# Redesigning a minibinder against Kaistella TonB

The target is the energy transducer TonB from Kaistella.

Target sequence: MKKHFLLFAIIFSLYSCAQRAIKPIELPKRDAILDSQPTEPSFPGGPEAFNNLIRAGVIAENIDCTRNERQVSSIEFVVERDGSITDVKTSGKSSRLNTEALRVVESIRQKWTPGTLNDVNIRFRVHQTFSLVCE

Starting minibinder: MKRKRYSLPNPKDDGGDGDFYFDVDENGNLLITRQLPDEDDDDFEIVKPDTMTEEEREEAYEALRKAYEKILKELNQ

Computed backbone of the complex, before any changes:
Amino acid sequence: MKKHFLLFAIIFSLYSCAQRAIKPIELPKRDAILDSQPTEPSFPGGPEAFNNLIRAGVIAENIDCTRNERQVSSIEFVVERDGSITDVKTSGKSSRLNTEALRVVESIRQKWTPGTLNDVNIRFRVHQTFSLVCE
Amino acid sequence: MKRKRYSLPNPKDDGGDGDFYFDVDENGNLLITRQLPDEDDDDFEIVKPDTMTEEEREEAYEALRKAYEKILKELNQ
Repeated sequence: MKKHFLLFAIIFSLYSCAQRAIKPIELPKRDAILDSQPTEPSFPGGPEAFNNLIRAGVIAENIDCTRNERQVSSIEFVVERDGSITDVKTSGKSSRLNTEALRVVESIRQKWTPGTLNDVNIRFRVHQTFSLVCE
Repeated sequence: MKRKRYSLPNPKDDGGDGDFYFDVDENGNLLITRQLPDEDDDDFEIVKPDTMTEEEREEAYEALRKAYEKILKELNQ
């Protein structure tokens, strides 16, 4: 009698652990694959939190800082399945800002939350506008 | 020969340029992007949902399937 309770408890415990530890990621059916909506990657605190990290890292002597002028750089990168970023590119009118923004973004170690498709983390290309006003 | 980039549904899709697209490179790596420029991308042929042929829909499915199989294989290691 006690052995049957132990067997059930062991089986139940294994079942619960398997359910928690293993969310089976199966190949989606044909219709689900092509009709799925992805979720976009996100940064903890949102896009402005990411931009604030960039601003904090910018060295004023490395850019052409005209007082009270807004400067803008377009930033593009890939958010990898593990939340790291790769293939960082910057563009815009100020080449010195573009170069500095690139340097700063490549130094940021905080990970993004990866995008998903059918509950699977996927690689996602992100575009984000960065701006600052010089003092 | 250009690689193809296929559309995915966009929850805000009202006929605008906010669609999601995917491509799979020669190594089987999936990449999703939200916005394609209207200007050409010399590396990709764009396959839109309203003009996708049955052959193109089969190609899109096979590309996604192979990319998913690669991801699932990596997750199971």

Every structure and every effect on binding described here is computed, not measured.

## The binder's strands, loop and helix charges

Round 1 makes the change F20Y, which is predicted to be harmless. Phe20, on the binder's second strand, lies against the target's Pro38, Glu40 and Phe124. Tyrosine keeps that packing and adds a hydrogen bond to Glu40, perhaps worth little because both groups must give up water to form it. The starting design remains the template, the best design so far, on which each round builds.

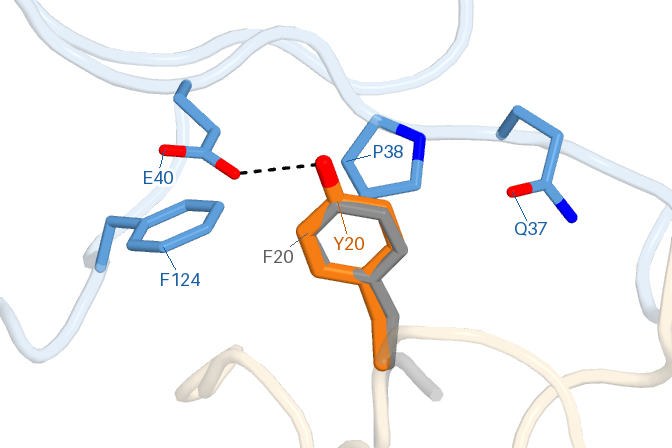
F20Y near target Gln37, Pro38, Glu40 and Phe124, with the old side chain gray, the new one orange and the target's residues blue. These views use one predicted model apiece and draw its polar contacts as dashes; the text follows the consensus of the predictions, so the two can differ.

In round 2, P9K is computed to be neutral. The binder's Pro9 sits in a loop against target Asp35 and Ser36. Lysine still touches Asp35, and its backbone forms hydrogen bonds with target Leu34 and Gln37. The loop seems to trade one set of contacts for another of similar value, and the template keeps proline.

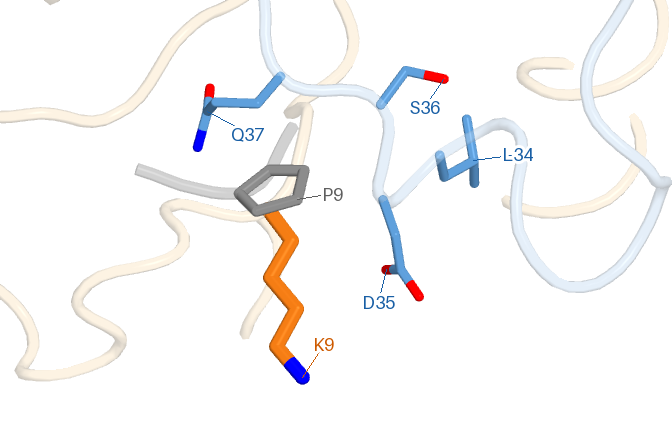
P9K with target Leu34, Asp35, Ser36 and Gln37.

Round 3 tries E58Q, for no predicted gain or loss. Glu58, on the binder's helix, forms a salt bridge with target Arg30, and glutamine replaces it with a hydrogen bond. Meanwhile the binder's Arg57 pairs with target Asp31. Either a neutral partner is enough for Arg30 or the new pair compensates. Glu58 stays.

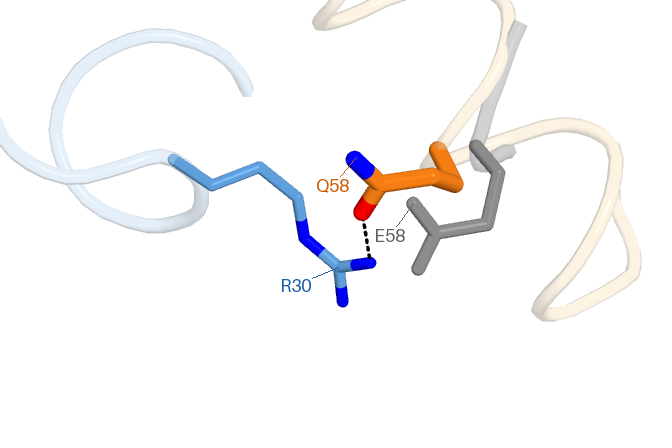
E58Q beside target Arg30.

E74R, in round 4, is predicted to be harmful. Near the end of the same helix, Glu74 makes a salt bridge with target Arg81. Arginine removes that attraction and brings two positive charges together. The lost pairing is the likely cause, and a new contact between binder Leu36 and target His127 does not make up for it. The change is dropped.

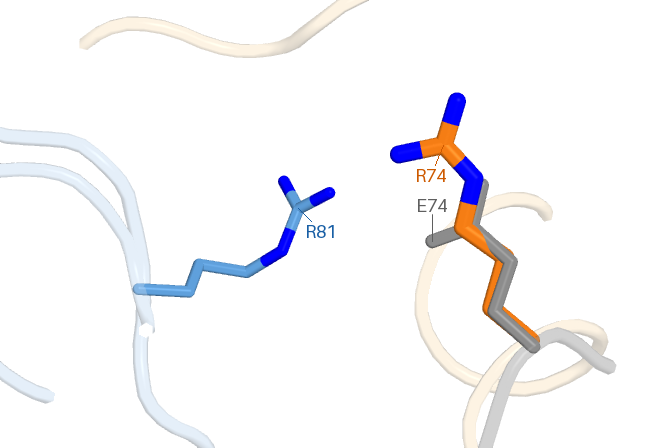
E74R beside target Arg81.

Round 5 brings I32Q and a predicted loss. Ile32 belongs to the binder's third strand, where its backbone hydrogen-bonds to target Arg123 and Arg125 and its side chain nestles among target Pro38, Leu117, Ile122 and Phe124. With glutamine the pose shifts: the backbone now pairs with Arg125 and His127, and the side chain hydrogen-bonds to Glu40 and the backbone of Pro41. The binder's Phe20 also leaves Pro38 and Glu40. I infer that a polar amide suits this greasy patch poorly, and that isoleucine helps hold the strand in register. It is retained.

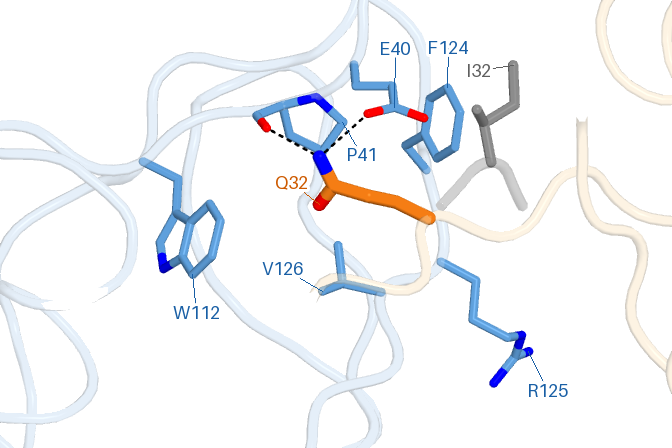
I32Q, with the old binder laid onto the new pose, among target Glu40, Pro41, Trp112, Phe124, Arg125 and Val126.

The pair R57E/E69K in round 6 is predicted to be harmless. Both positions are on the binder's helix. Glu57 removes the like-charge encounter between Arg57 and target Arg30 and still rests on target Leu34, while Lys69 touches target Leu27 just as Glu69 did. These contacts probably use the side chains' carbon stems, which would explain the indifference to charge. Neither change is adopted.

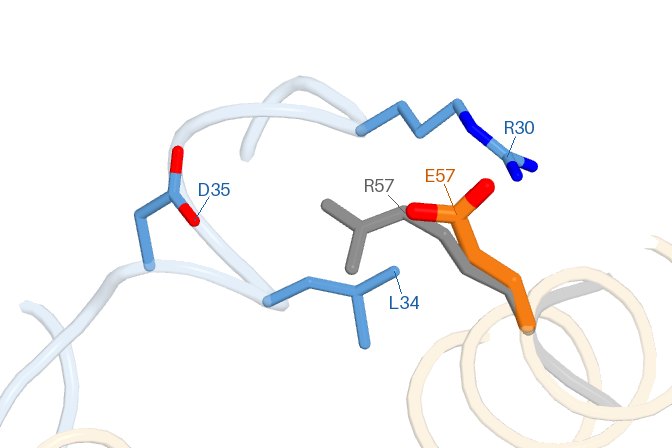
R57E with target Arg30, Leu34 and Asp35.

## Hydrophobic packing along the strands and helix

In round 7, F20M/L30S is computed to be unfavorable. Met20 keeps the phenylalanine's partners, target Pro38, Glu40 and Phe124. On the binder's third strand, however, Leu30 lay against target Ile122, whereas serine only grazes Arg123. The neighboring binder Leu31 also loses target Val78 and Phe124, although binder Asp25 gains a salt bridge to Arg123. Thinner packing along this strand is a plausible cause, but the methionine could contribute too. Both changes are discarded.

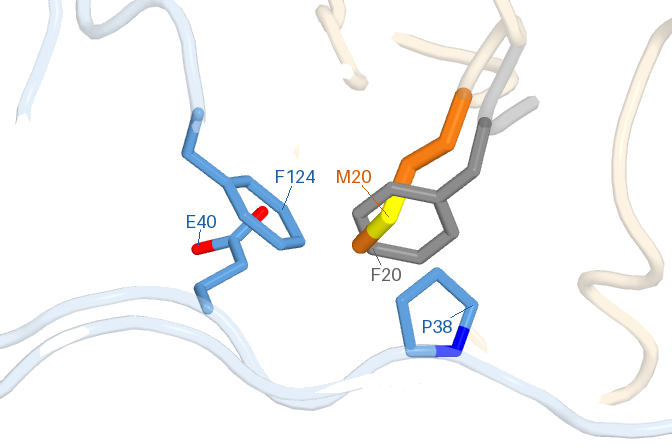
F20M against target Pro38, Glu40 and Phe124.

Round 8 combines F20K/E74V, with a predicted loss. The binder's Lys20 reaches the same target residues as phenylalanine and adds a salt bridge to Glu40. Val74 gives up the salt bridge to target Arg81 and hardly reaches it. This echoes round 4, where removing Glu74 was also costly, though a flexible, charged lysine may be a poor substitute for the ring as well. The template is unchanged.

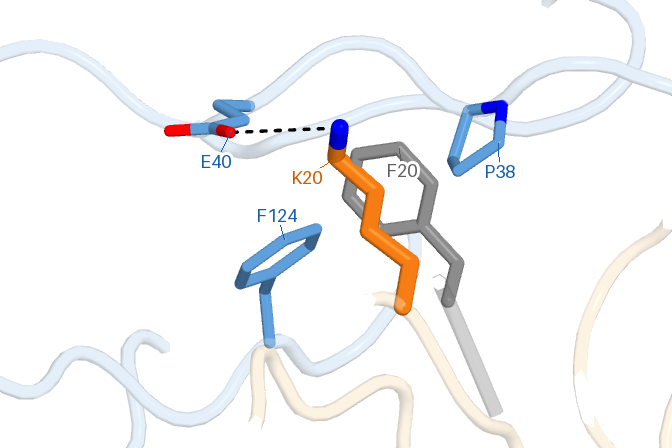
F20K against target Pro38, Glu40 and Phe124.

L64I/Y68H, the pair in round 9, is predicted to be harmful. On the binder's helix, Ile64 touches target Ile33 as leucine did. Tyr68 spanned target Pro28, Leu117, Asn118 and Val120 and hydrogen-bonded to the backbone of Leu117, but histidine contacts only Ile33. The pose shifts, and binder Leu30 comes away from target Ile122. A smaller, more polar ring may fill this site poorly, although the branched isoleucine, less comfortable in a helix, may share the blame. Neither is carried forward.

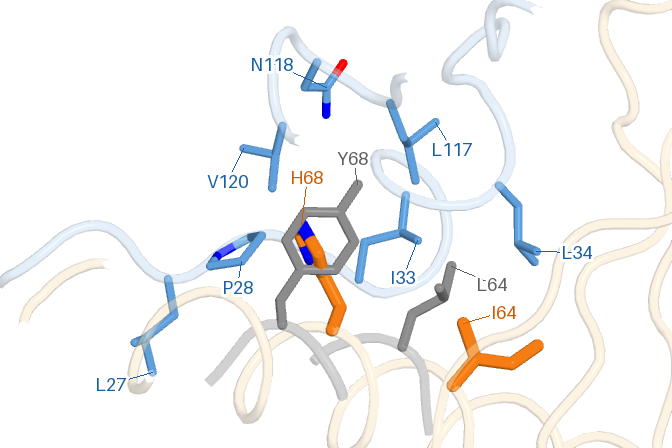
Y68H and L64I with target Leu27, Pro28, Ile33, Leu34, Leu117, Asn118 and Val120.

Round 10 tests L30R, and the predicted loss is large. The binder's Leu30 normally leans on target Ile122. With arginine there, no reliable binding pose emerges, so there are no new contacts to interpret. A long, charged side chain is presumably a poor match for that nonpolar spot, which also lies next to the target's positive Arg123. Leucine stays.

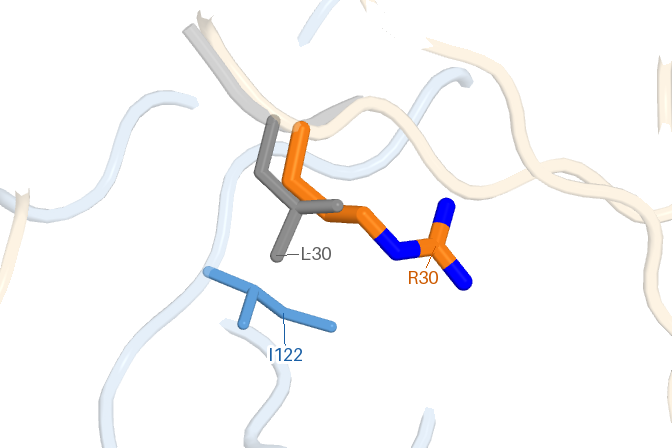
L30R and target Ile122.

## The helix face and the target's N-terminal stretch

For round 11 the change is L72F, computed to be neutral. Leu72, late in the binder's helix, lies along target Ile25, Glu26 and Leu27. Phenylalanine keeps only Ile25. Shedding contacts at no apparent cost suggests that this edge of the interface is forgiving, and the template keeps leucine.

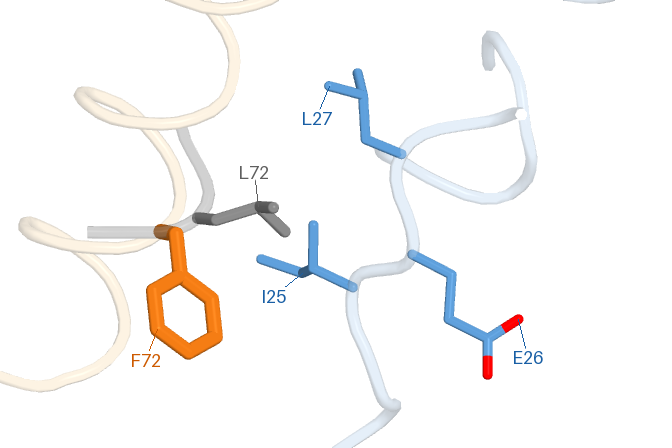
L72F alongside target Ile25, Glu26 and Leu27.

Round 12, E58K/I71P, is computed to be strongly unfavorable. The binder's Lys58 loses the salt bridge to target Arg30 and scarcely touches it. Ile71 packed against target Arg81 and Val120, and proline keeps only Arg81. Nearby, binder Tyr68 loses target Pro28 and Leu117. Proline cannot donate a backbone hydrogen bond, so I suspect it distorts the helix, but the charge reversal may add to the damage. Both are set aside.

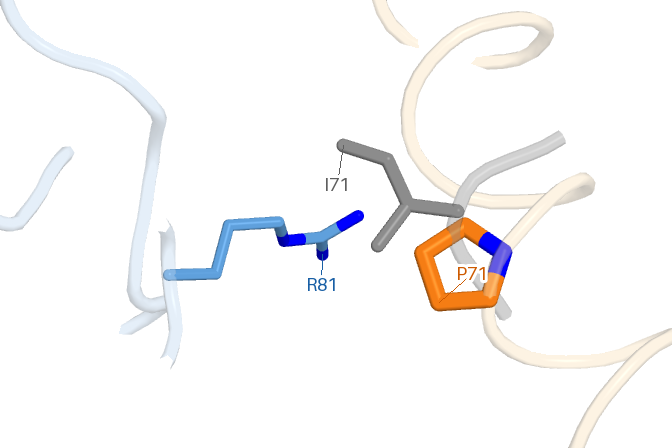
I71P beside target Arg81, with the old binder laid onto the new pose.

L72V in round 13 is predicted to be harmless. Like phenylalanine, valine retains only target Ile25 from the leucine's contacts. The end of the binder's helix picks up others, with Leu75 on target Ile25 and Asn76 on target Pro24. Side-chain size seems to matter little at binder position 72, and the template does not change.

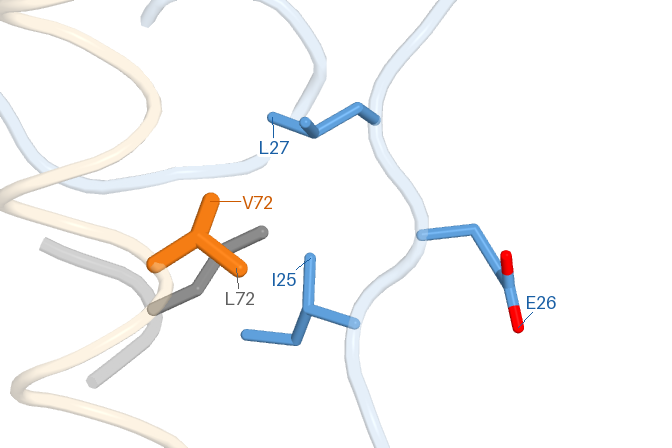
L72V alongside target Ile25, Glu26 and Leu27.

Round 14 takes R57E on its own and yields no predicted gain or loss. The binder's Arg57 sat near target Arg30 and against Leu34, whereas glutamate here makes no lasting contact. The pose shifts, with binder Phe22 gaining target Leu117 and binder Tyr61 losing target Ile33. Together with round 6, this suggests that the like-charge encounter costs little. Arg57 remains.

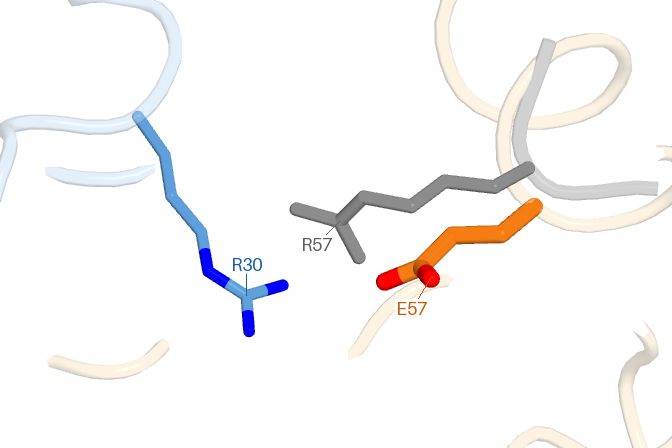
R57E near target Arg30, with the old binder laid onto the new pose.

In round 15, R65F/Y68F is predicted to be helpful. On the binder's helix, Phe65 takes over the arginine's contact with target Leu27. Phe68 gives up the tyrosine's hydrogen bond and its contact with target Asn118, keeps Pro28, Leu117 and Val120, and adds Ile33. The rings sit a helical turn apart and face a largely nonpolar surface, which probably suits them better than a charge and a hydroxyl. Neither change is tested alone, so the credit belongs to the pair. This design becomes the template.

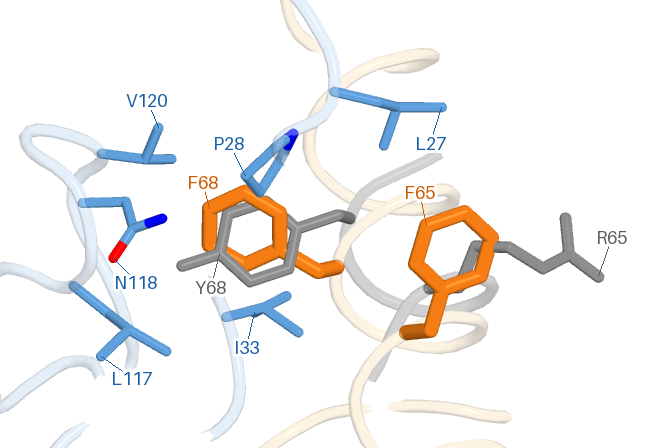
Y68F and R65F with target Leu27, Pro28, Ile33, Leu117, Asn118 and Val120.

Round 16 introduces L72T, which is computed to be neutral. In the new template, the binder's Leu72 touches target Ile25, Leu27 and Val120, and threonine loses only Val120. Even a small, partly polar residue is tolerated, consistent with a position at the rim of the interface. Leucine is kept.

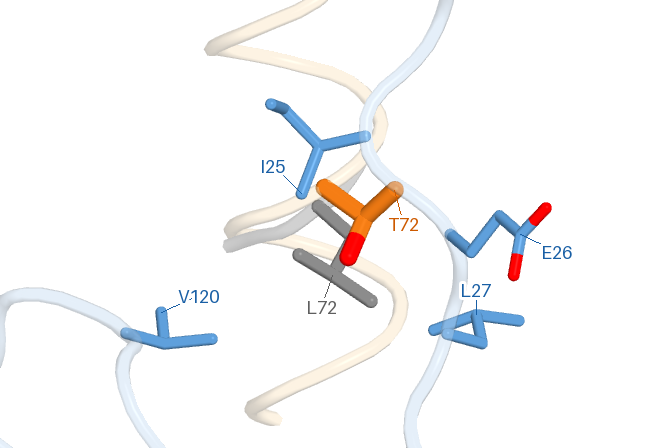
L72T with target Ile25, Glu26, Leu27 and Val120.

With L64A/I71L, round 17 gives a predicted loss. The binder's Leu64 rests on target Ile33 and Leu34, while alanine merely brushes Leu34. Leu71 keeps the isoleucine's contact with target Arg81 and adds Val120, but binder Phe65 slips off target Leu27. The gap left by alanine is the more obvious explanation, although the two changes cannot be separated. The template stands.

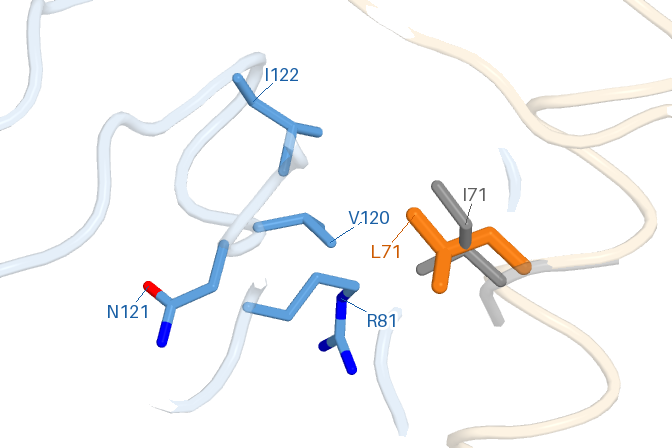
I71L with target Arg81, Val120, Asn121 and Ile122.

## Around the target's short helix

P11G, in round 18, is computed to be favorable. Neither the template's Pro11 nor the glycine holds a persistent contact with the target, so direct packing does not explain the result. The adjacent binder Asn10 does gain a hydrogen bond to the backbone of target Asp35. Glycine may free the loop to settle into that position. The change joins the template.

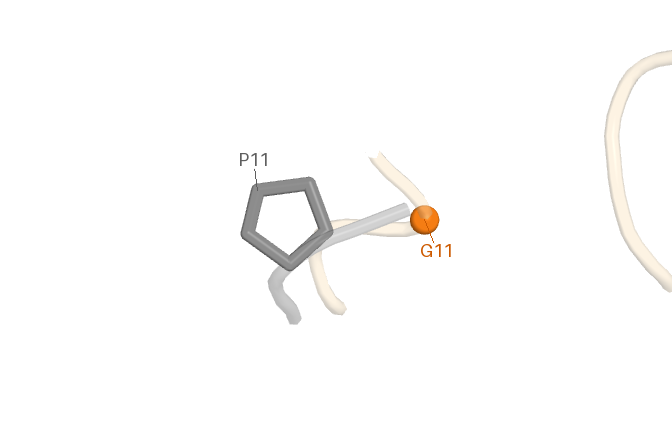
P11G, with the old binder laid onto the new pose and no target residue close enough to be drawn.

Round 19 makes F65Y, predicted to be harmless. The binder's Phe65 lies against target Leu27, Arg30 and Ile33, and tyrosine keeps Arg30 and Ile33 while losing Leu27. Either aromatic ring appears to serve, with no evident benefit from the hydroxyl, so phenylalanine stays.

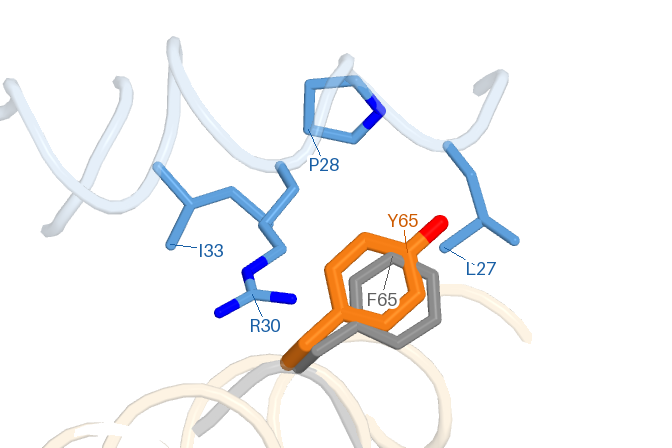
F65Y with target Leu27, Pro28, Arg30 and Ile33.

## The whole interface

The best design is the template from round 18, carrying P11G/R65F/Y68F. It is predicted to bind far better than the starting design, and its interface is modelled with confidence.

Final sequence: MKRKRYSLPNGKDDGGDGDFYFDVDENGNLLITRQLPDEDDDDFEIVKPDTMTEEEREEAYEALFKAFEKILKELNQ

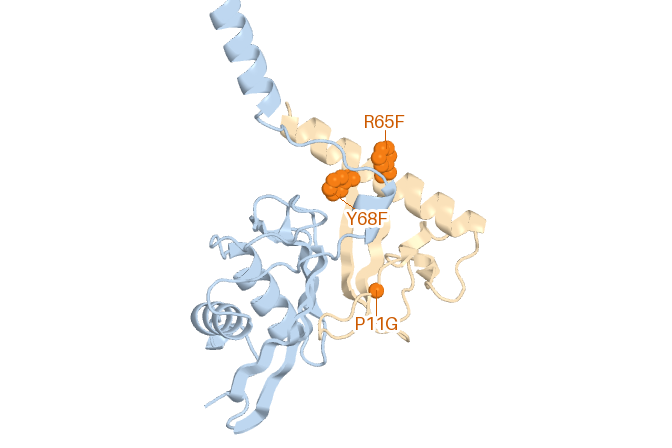
The final complex, with the target pale blue, the binder pale orange and the side chains that differ from the start as orange spheres.

The predictions favor a binder that combines strand pairing with a nonpolar helix face. On the strand side, the binder's Ile32 pairs its backbone with target Arg123 and Arg125 and packs against Leu117, Ile122 and Phe124, flanked by binder Leu31 on target Val78 and Phe124. Hydrophobic side chains are preferred at binder positions 30 and 32, even though Leu30 makes no steady contact in the final model. At binder position 20, either phenylalanine or tyrosine covers target Pro38, Glu40 and Phe124.

On the helix, the favored arrangement is phenylalanine at binder position 68 with an aromatic ring at 65, together covering target Leu27, Pro28, Ile33, Leu117 and Val120. Leucine is the safest choice at binder position 64, and an acid at 74 suits target Arg81. Binder positions 57, 69 and 72 are permissive, and 58 accepts glutamine as well as glutamate. In the binder's loop, glycine is preferred to proline at 11.

The predictions argue most clearly against arginine at binder position 30, glutamine at 32 and a positive charge facing target Arg81. Proline at binder position 71, histidine at 68 and alanine at 64 are also best avoided, though each is seen only alongside another change. Added hydrogen bonds and salt bridges bring no reliable predicted benefit, especially when they come at the expense of nonpolar packing.